Designing a minibinder against the lactose operon repressor

The target is the lactose operon repressor from Enterobacterales.

Target sequence: MNKRQATLEDVAKEAGVSQQTVSRVLNNPDIVSERTRNKVLGAMNTLNYVPNRSAQILAAKPCRRLA

Starting binder: SKEMRIARIIAKYKRLLDEEVEKAIENGEEIDMDTMDDIMEKVDNMVYDEMKRNGIMVNEISKETDKYIRKVKKKYLAKQAAQ

Modelled complex:
């Protein structure tokens, strides 16, 4: 199915945070709390958001093949 | 110029972040990761309208604003540890 890909804005809305917060989770995760990181990561998973390599860093090196 | 508008938004972010931290301290709040998240979110929302009006994207300000956030966290979290 070729739906448009989720955007940063879509993730922010889903997570209930600012776009700046989503950007921080992707690029500077250590300056946000674990609670906020988990909300954003959860939103990315829900929306099938596919950043280049940033999600791998945030998820503490998970298996990429995990659903 | 767009560069000047970006610089102005970054400066506004820094000022508002300092102001909100000072307000939290005046209210007797501890500055910790949760409090900083709340303050950052509030300031993010306060500057977002200006970003939209000027066509400025998050990635155009985030390096400088994130760097400043680290500076503020170092300043106030070190205070907590020192006491």
């Amino acid at each position: 199915m070729n739906k448009r890909q989720a955007t940063l804005e879509d993730v922010a809305k889903e997570a209930g945070v600012s776009q700046q917060t989503v950007s921080r989770v992707l690029n500077n995760p250590d300056i946000v709390s674990e609670r906020t990181r988990n909300k954003v990561l959860g939103a990315m998973n829900t929306l099938n958001y596919v950043p280049n390599r940033s999600a791998q860093i945030l998820a503490a090196k998970p298996c990429r093949r995990l659903a | 110029s767009k560069e000047m508008r970006i610089a102005r938004i970054i400066a506004k972010y820094k000022r508002l972040l300092d102001e909100e931290v000072e307000k939290a301290i005046e209210n007797g709040e501890e500055i910790d990761m949760d409090t900083m998240d709340d303050i950052m979110e509030k300031v993010d929302n306060m500057v977002y309208d200006e970003m939209k009006r000027n066509g400025i994207m998050v990635n155009e300000i985030s390096k400088e604003t994130d760097k400043y956030i680290r500076k503020v966290k170092k300043k106030y979290l070190a205070k907590q540890a020192a006491q």

All structures and outcomes here are computed predictions, untested by experiment.

Q: In the binder's second helix, Met33 rests against target Val32 and Ser33, and Asp37 hydrogen-bonds to target Ser33 and Thr36. Third-helix Arg70 engages target Asn28, Asp30 and Ile31. What happens to binding with M33L, D37G and R70E?

A: Predicted binding decreases. Leu33 only grazes the target, Gly37 loses contact, and Glu70 keeps just target Ile31. Lost hydrogen bonds and an acid replacing target Asp30's salt-bridge partner may both contribute.

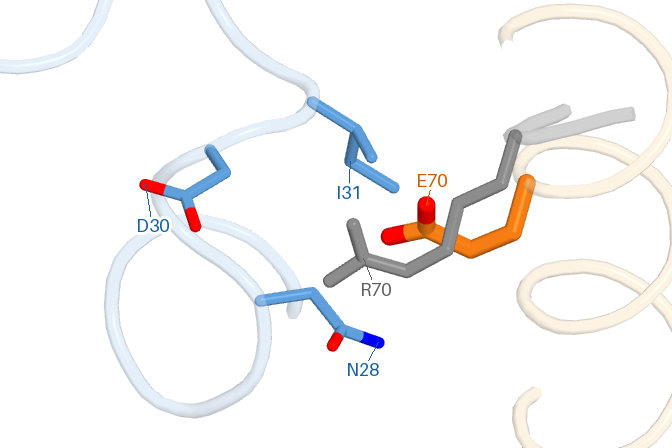
R70E beside target Asn28, Asp30 and Ile31, with the old side chain gray, the new orange and target residues blue. These views use one predicted model apiece and draw its polar contacts as dashes; some don't hold up in repeat predictions, and the text doesn't count them.

Q: Binder Met33, Asp37 and, faintly, Asp34 all meet target Ser33. What's the verdict on M33F, D34R and D37L?

A: Unfavorable: much weaker predicted binding. No reliable docking emerges, perhaps because larger, mostly greasy groups suit this polar patch poorly.

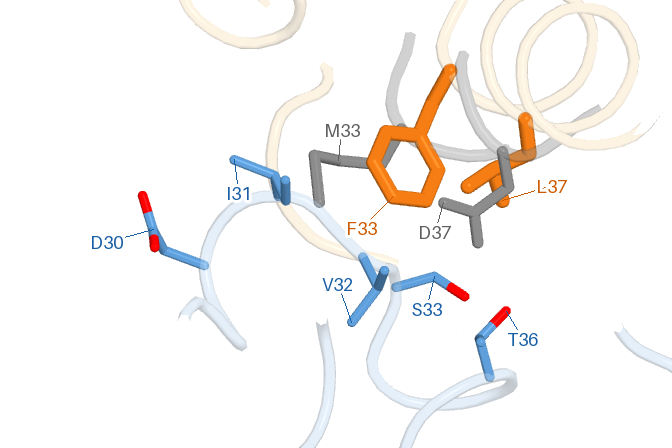
D37L and M33F with target Val32, Ser33 and Thr36.

Q: Along the binder's second helix, Met33 touches target Val32 and Ser33, Met40 leans on target Arg24, and Tyr48 hydrogen-bonds to target Gln19. True or false: M33H, M40N and Y48S weaken binding.

A: False; predicted binding roughly equals the incumbent's. Ser48 loses contact and Asn40 nearly does, while His33 touches target Ser33 and binder Asp34 hydrogen-bonds to it. The tyrosine's bond seems dispensable here.

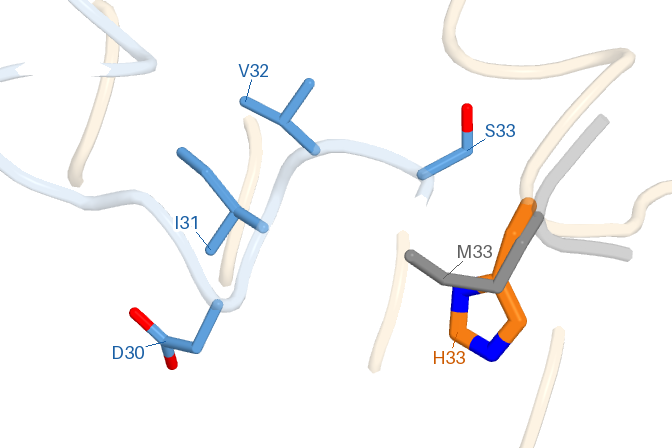
M33H with target Asp30 through Ser33.

Q: Binder Asp32 (loop), Asp38 (second helix) and Asn59 (third helix) make no lasting target contact. If only improvements count, does D32S with D38E and N59H qualify?

A: It doesn't; predicted binding is flat, probably because the replacements also stay off the target.

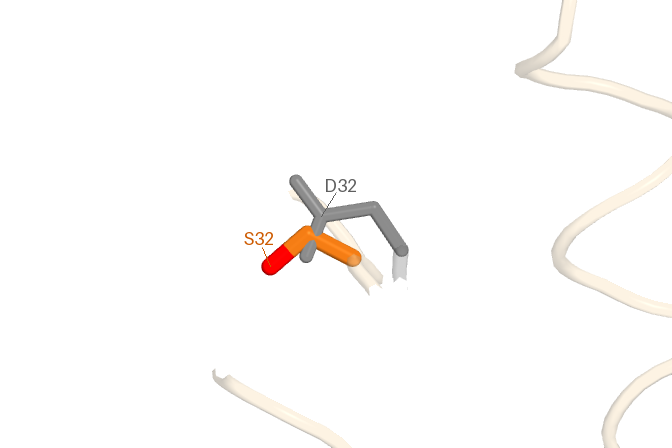
D32S, with no target residue near enough to draw.

Q: Binder Asp37 hydrogen-bonds to target Ser33 and Thr36, Met40 touches target Arg24, and neighboring Glu41 hydrogen-bonds to target Ser18 and Thr21. Rate D37P, M40V and E41L: helps, hurts or neutral?

A: Hurts badly, in the prediction, leaving no dependable pose. Proline may distort the second helix, and leucine cannot supply glutamate's hydrogen bonds.

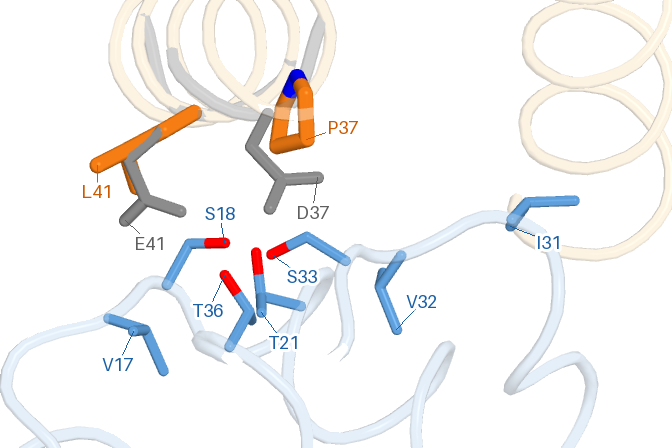
D37P and E41L laid onto the incumbent's pose, with target Ser18, Thr21, Ser33 and Thr36.

Q: The binder's first-helix Tyr13 hydrogen-bonds to target Arg24, Asp37 holds target Ser33 and Thr36, and third-helix Val58 touches target Gln20. With only Y13L, D37A and V58T changed, would binding stay the same?

A: No, it is predicted to decrease. Thr58 preserves the packing, but Leu13 and Ala37 merely brush the target. Lost hydrogen bonds are a plausible cause.

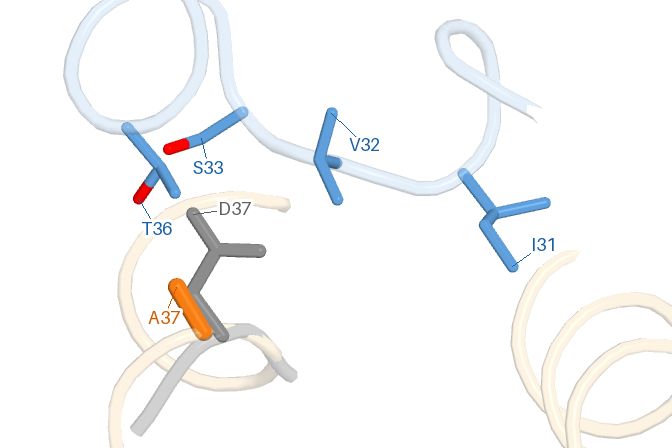
D37A with target Ser33 and Thr36.

Q: Binder Asp44 (second helix) and Asp66 (third) both form salt bridges with target Arg24, while Asp37 holds target Ser33. What happens with D37E, D44P and D66M?

A: Predicted binding falls sharply, and placement becomes uncertain. Removing both of the arginine's acidic partners and putting proline in a helix are likely costs.

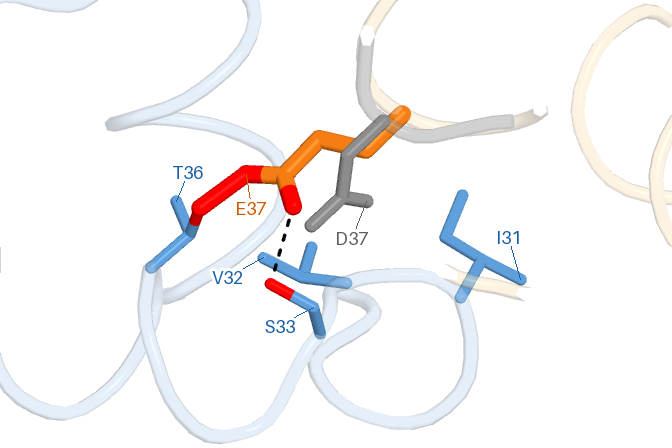
D37E with target Ser33 and Thr36.

Q: Binder Tyr13 and Met40 contact target Arg24, and Asp37 bonds to target Ser33 and Thr36. What's the verdict on Y13N, D37S and M40Q?

A: Indifferent: no real predicted change. Asn13 loses contact, but Ser37 retains a hydrogen bond to target Ser33's backbone, and Gln40 adds one to target Ile31's. These polar replacements may offset the losses.

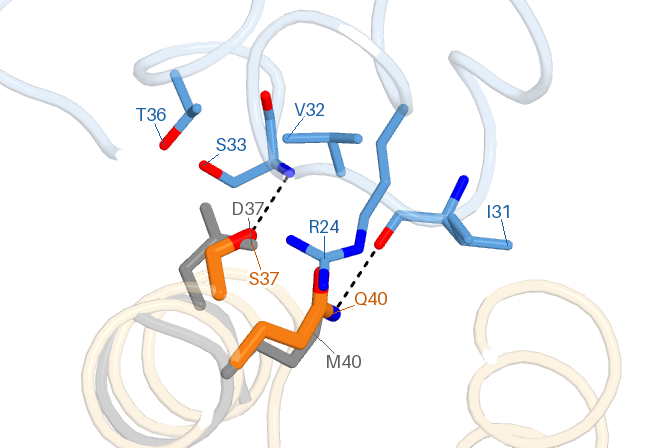
D37S and M40Q with target Arg24, Ile31 and Ser33.

Q: Binder Glu41 and Asp44 hydrogen-bond to target Ser18, and third-helix Lys73 to target Ile31's backbone. True or false: the E41L, D44W and K73R candidate binds less tightly than the incumbent.

A: True, far less tightly by prediction. No convincing complex forms, suggesting that hydrophobic bulk cannot replace the two acids.

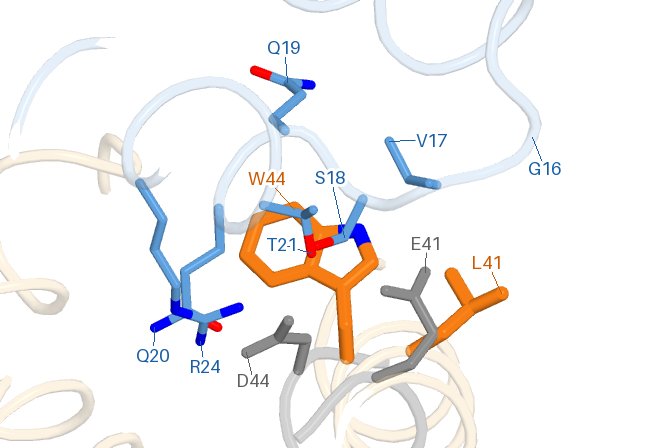
D44W and E41L with target Ser18, Gln20, Thr21 and Arg24.

Q: Binder Glu41 and Asp44 share target Ser18, while second-helix Met51 skims target Gln20. Does E41Q with D44V and M51I qualify as an improvement?

A: It doesn't; predicted binding drops steeply, with no trustworthy pose. Glutamine can still hydrogen-bond, but that apparently cannot make up for losing both acids.

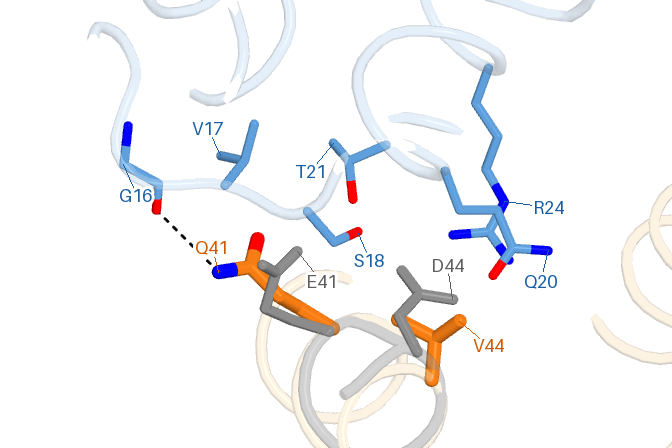
E41Q and D44V with target Ser18, Thr21 and Arg24.

Q: Binder Met33 lies against target Val32 and Ser33, Lys73 bonds to target Ile31, and third-helix Lys79 has no stable contact. Rate M33N, K73L and K79L: helps, hurts or neutral?

A: Helps, by prediction, and this candidate becomes the incumbent. Asn33 gains a hydrogen bond to target Asp30's backbone, Leu73 grazes target Ile31, and Leu79 stays clear. The new bond may contribute, though no swap is isolated.

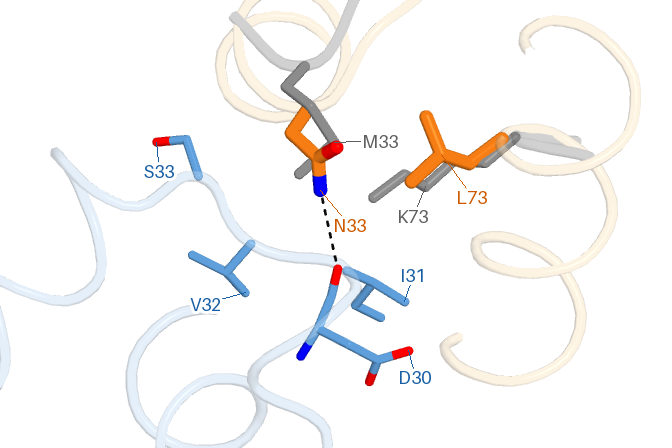
M33N and K73L with target Asp30 through Ser33.

Q: Binder Asp34 brushes target Ser33, while Asp44 and Asp66 pair with target Arg24. Were D34E, D44K and D66Q the only differences, would binding stay the same?

A: No, it is predicted to decrease greatly. The binder finds no settled position, plausibly because neither salt bridge can form and Lys44 would repel the arginine.

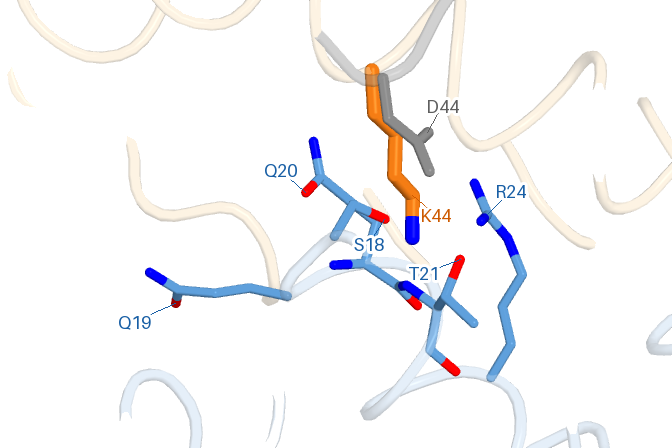
D44K laid onto the incumbent's pose, with target Ser18, Gln20 and Arg24.

Q: Binder Tyr13 hydrogen-bonds to target Arg24, Met40 rests against that arginine, and Asn59 has no steady partner. What happens with Y13K, M40N and N59H?

A: Predicted binding increases, and all three swaps carry forward. Lys13 hydrogen-bonds to target Gln20 despite the like charge of target Arg24, which Asn40 still touches. Binder Asn33 adds a bond to target Val32's backbone. M40N and N59H each appeared in neutral candidates, which hints at Lys13 without proving its role.

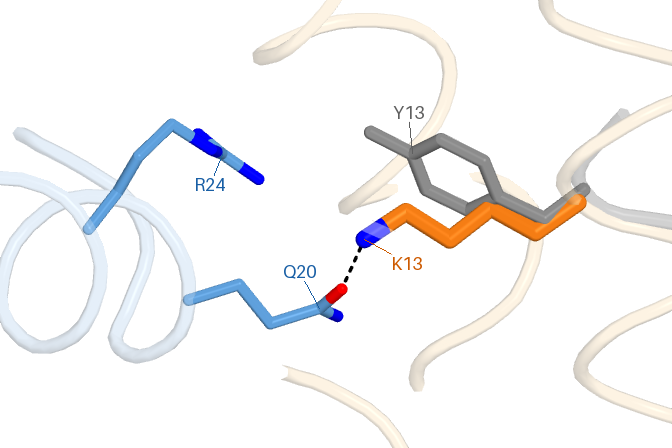
Y13K with target Gln20 and Arg24.

Q: The binder's third-helix Ser62 grazes target Ser23, while its Lys63 and loop residue Glu30 lack lasting contacts. What's the verdict on E30I, S62A and K63E?

A: Indifferent: predicted binding hardly moves, and the incumbent stays. Contacts are unchanged, suggesting these positions are peripheral.

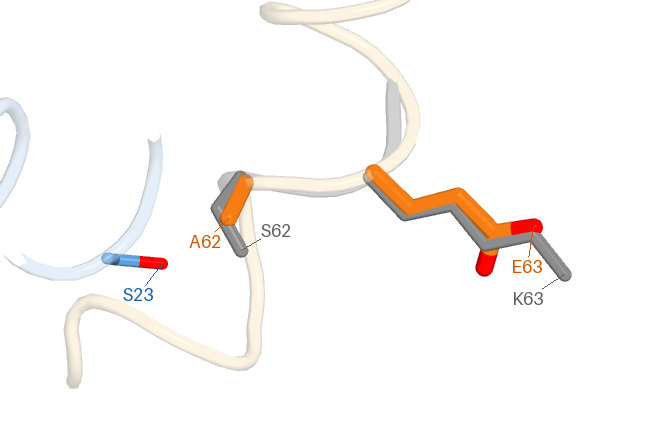
S62A and K63E with target Ser23.

Q: Binder Lys13 bonds to target Gln20, Glu41 to target Ser18 and Thr21, and Leu73 now sits against target Ile31. True or false: K13N, E41H and L73R weaken binding.

A: True; predicted binding is far weaker. His41 and Arg73 keep their packing, but hydrogen bonds vanish at binder positions 13, 41 and 33, which probably explains the drop.

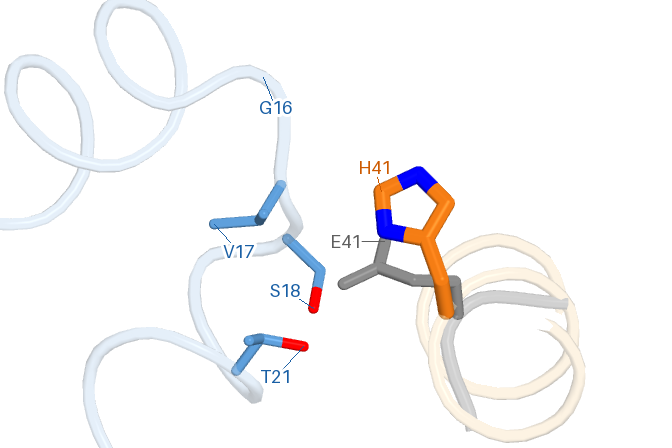
E41H with target Val17, Ser18 and Thr21.

Q: Binder Asn33 bonds to the backbone of target Asp30 and Val32, Asn40 touches target Arg24, and Glu41 holds target Ser18 and Thr21. Does N33K with N40M and E41M qualify as an improvement?

A: It doesn't; predicted binding goes down. Lys33 keeps one backbone bond but nears target Arg37, Met40 makes scant contact, and Met41 touches only target Val17. Charge repulsion and lost hydrogen bonds may both matter.

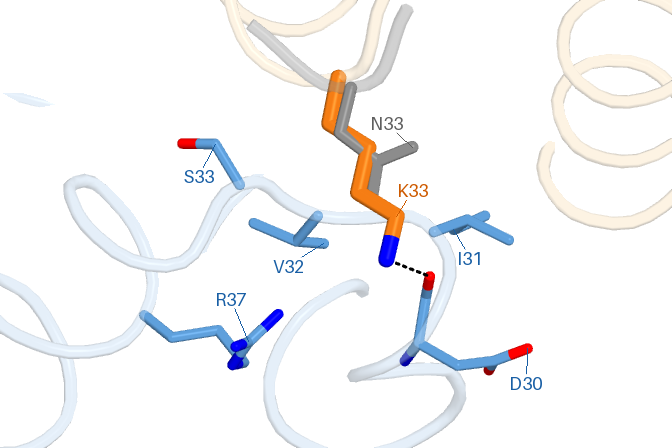
N33K with target Asp30, Val32 and Arg37.

Q: Binder Asn33 bonds to target Asp30 and Val32, Met51 skims target Gln20, and Leu73 meets target Ile31. Rate N33H, M51H and L73V: helps, hurts or neutral?

A: Hurts, with a large predicted loss. His33 keeps only the bond to target Asp30, His51 remains marginal, and the shorter Val73 loses contact. These modest changes don't fully explain so large a drop.

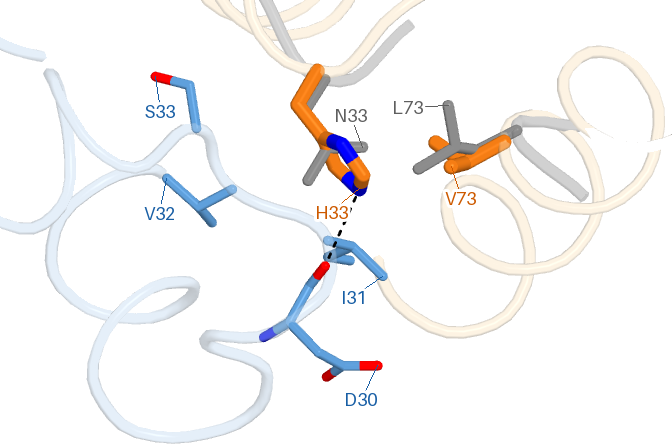
N33H and L73V with target Asp30 through Ser33.

The best design carries Y13K, M33N, M40N, N59H, K73L and K79L. It is predicted to bind far better than the start, with a confidently modelled interface.

Final binder: SKEMRIARIIAKKKRLLDEEVEKAIENGEEIDNDTMDDINEKVDNMVYDEMKRNGIMVHEISKETDKYIRKVLKKYLALQAAQ

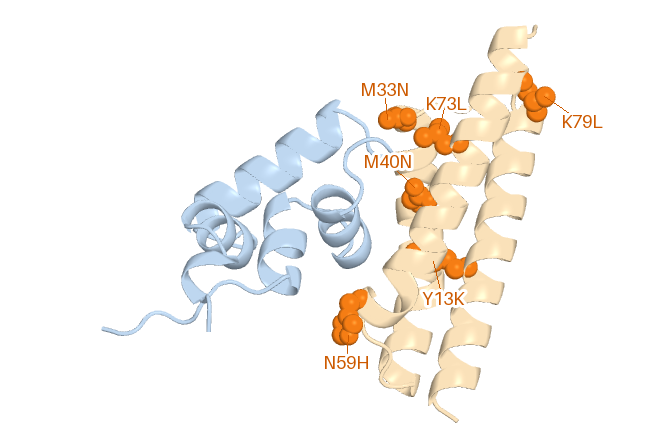
The final complex, with the target pale blue, the binder pale orange and changed side chains as orange spheres.

The predictions favor an acidic center on the binder: Glu41 for target Ser18 and Thr21, Asp44 for target Ser18 and Arg24, and Asp66 for target Arg24 and Asn28. Every candidate replacing one fares worse, though swaps always come in groups and Asp66 changes only alongside Asp44.

Around that center, they favor compact hydrogen-bonding side chains: Asn33 for the target's loop backbone, and Asp37, or possibly serine, for target Ser33. Binder Lys13 suits target Gln20, Arg70 pairs with target Asp30, and hydrophobic Ile69 and Leu73 cover target Ile31. The predictions argue against proline in the binder's second helix, nonpolar residues at its positions 37, 41 and 44, and positive charge at 44.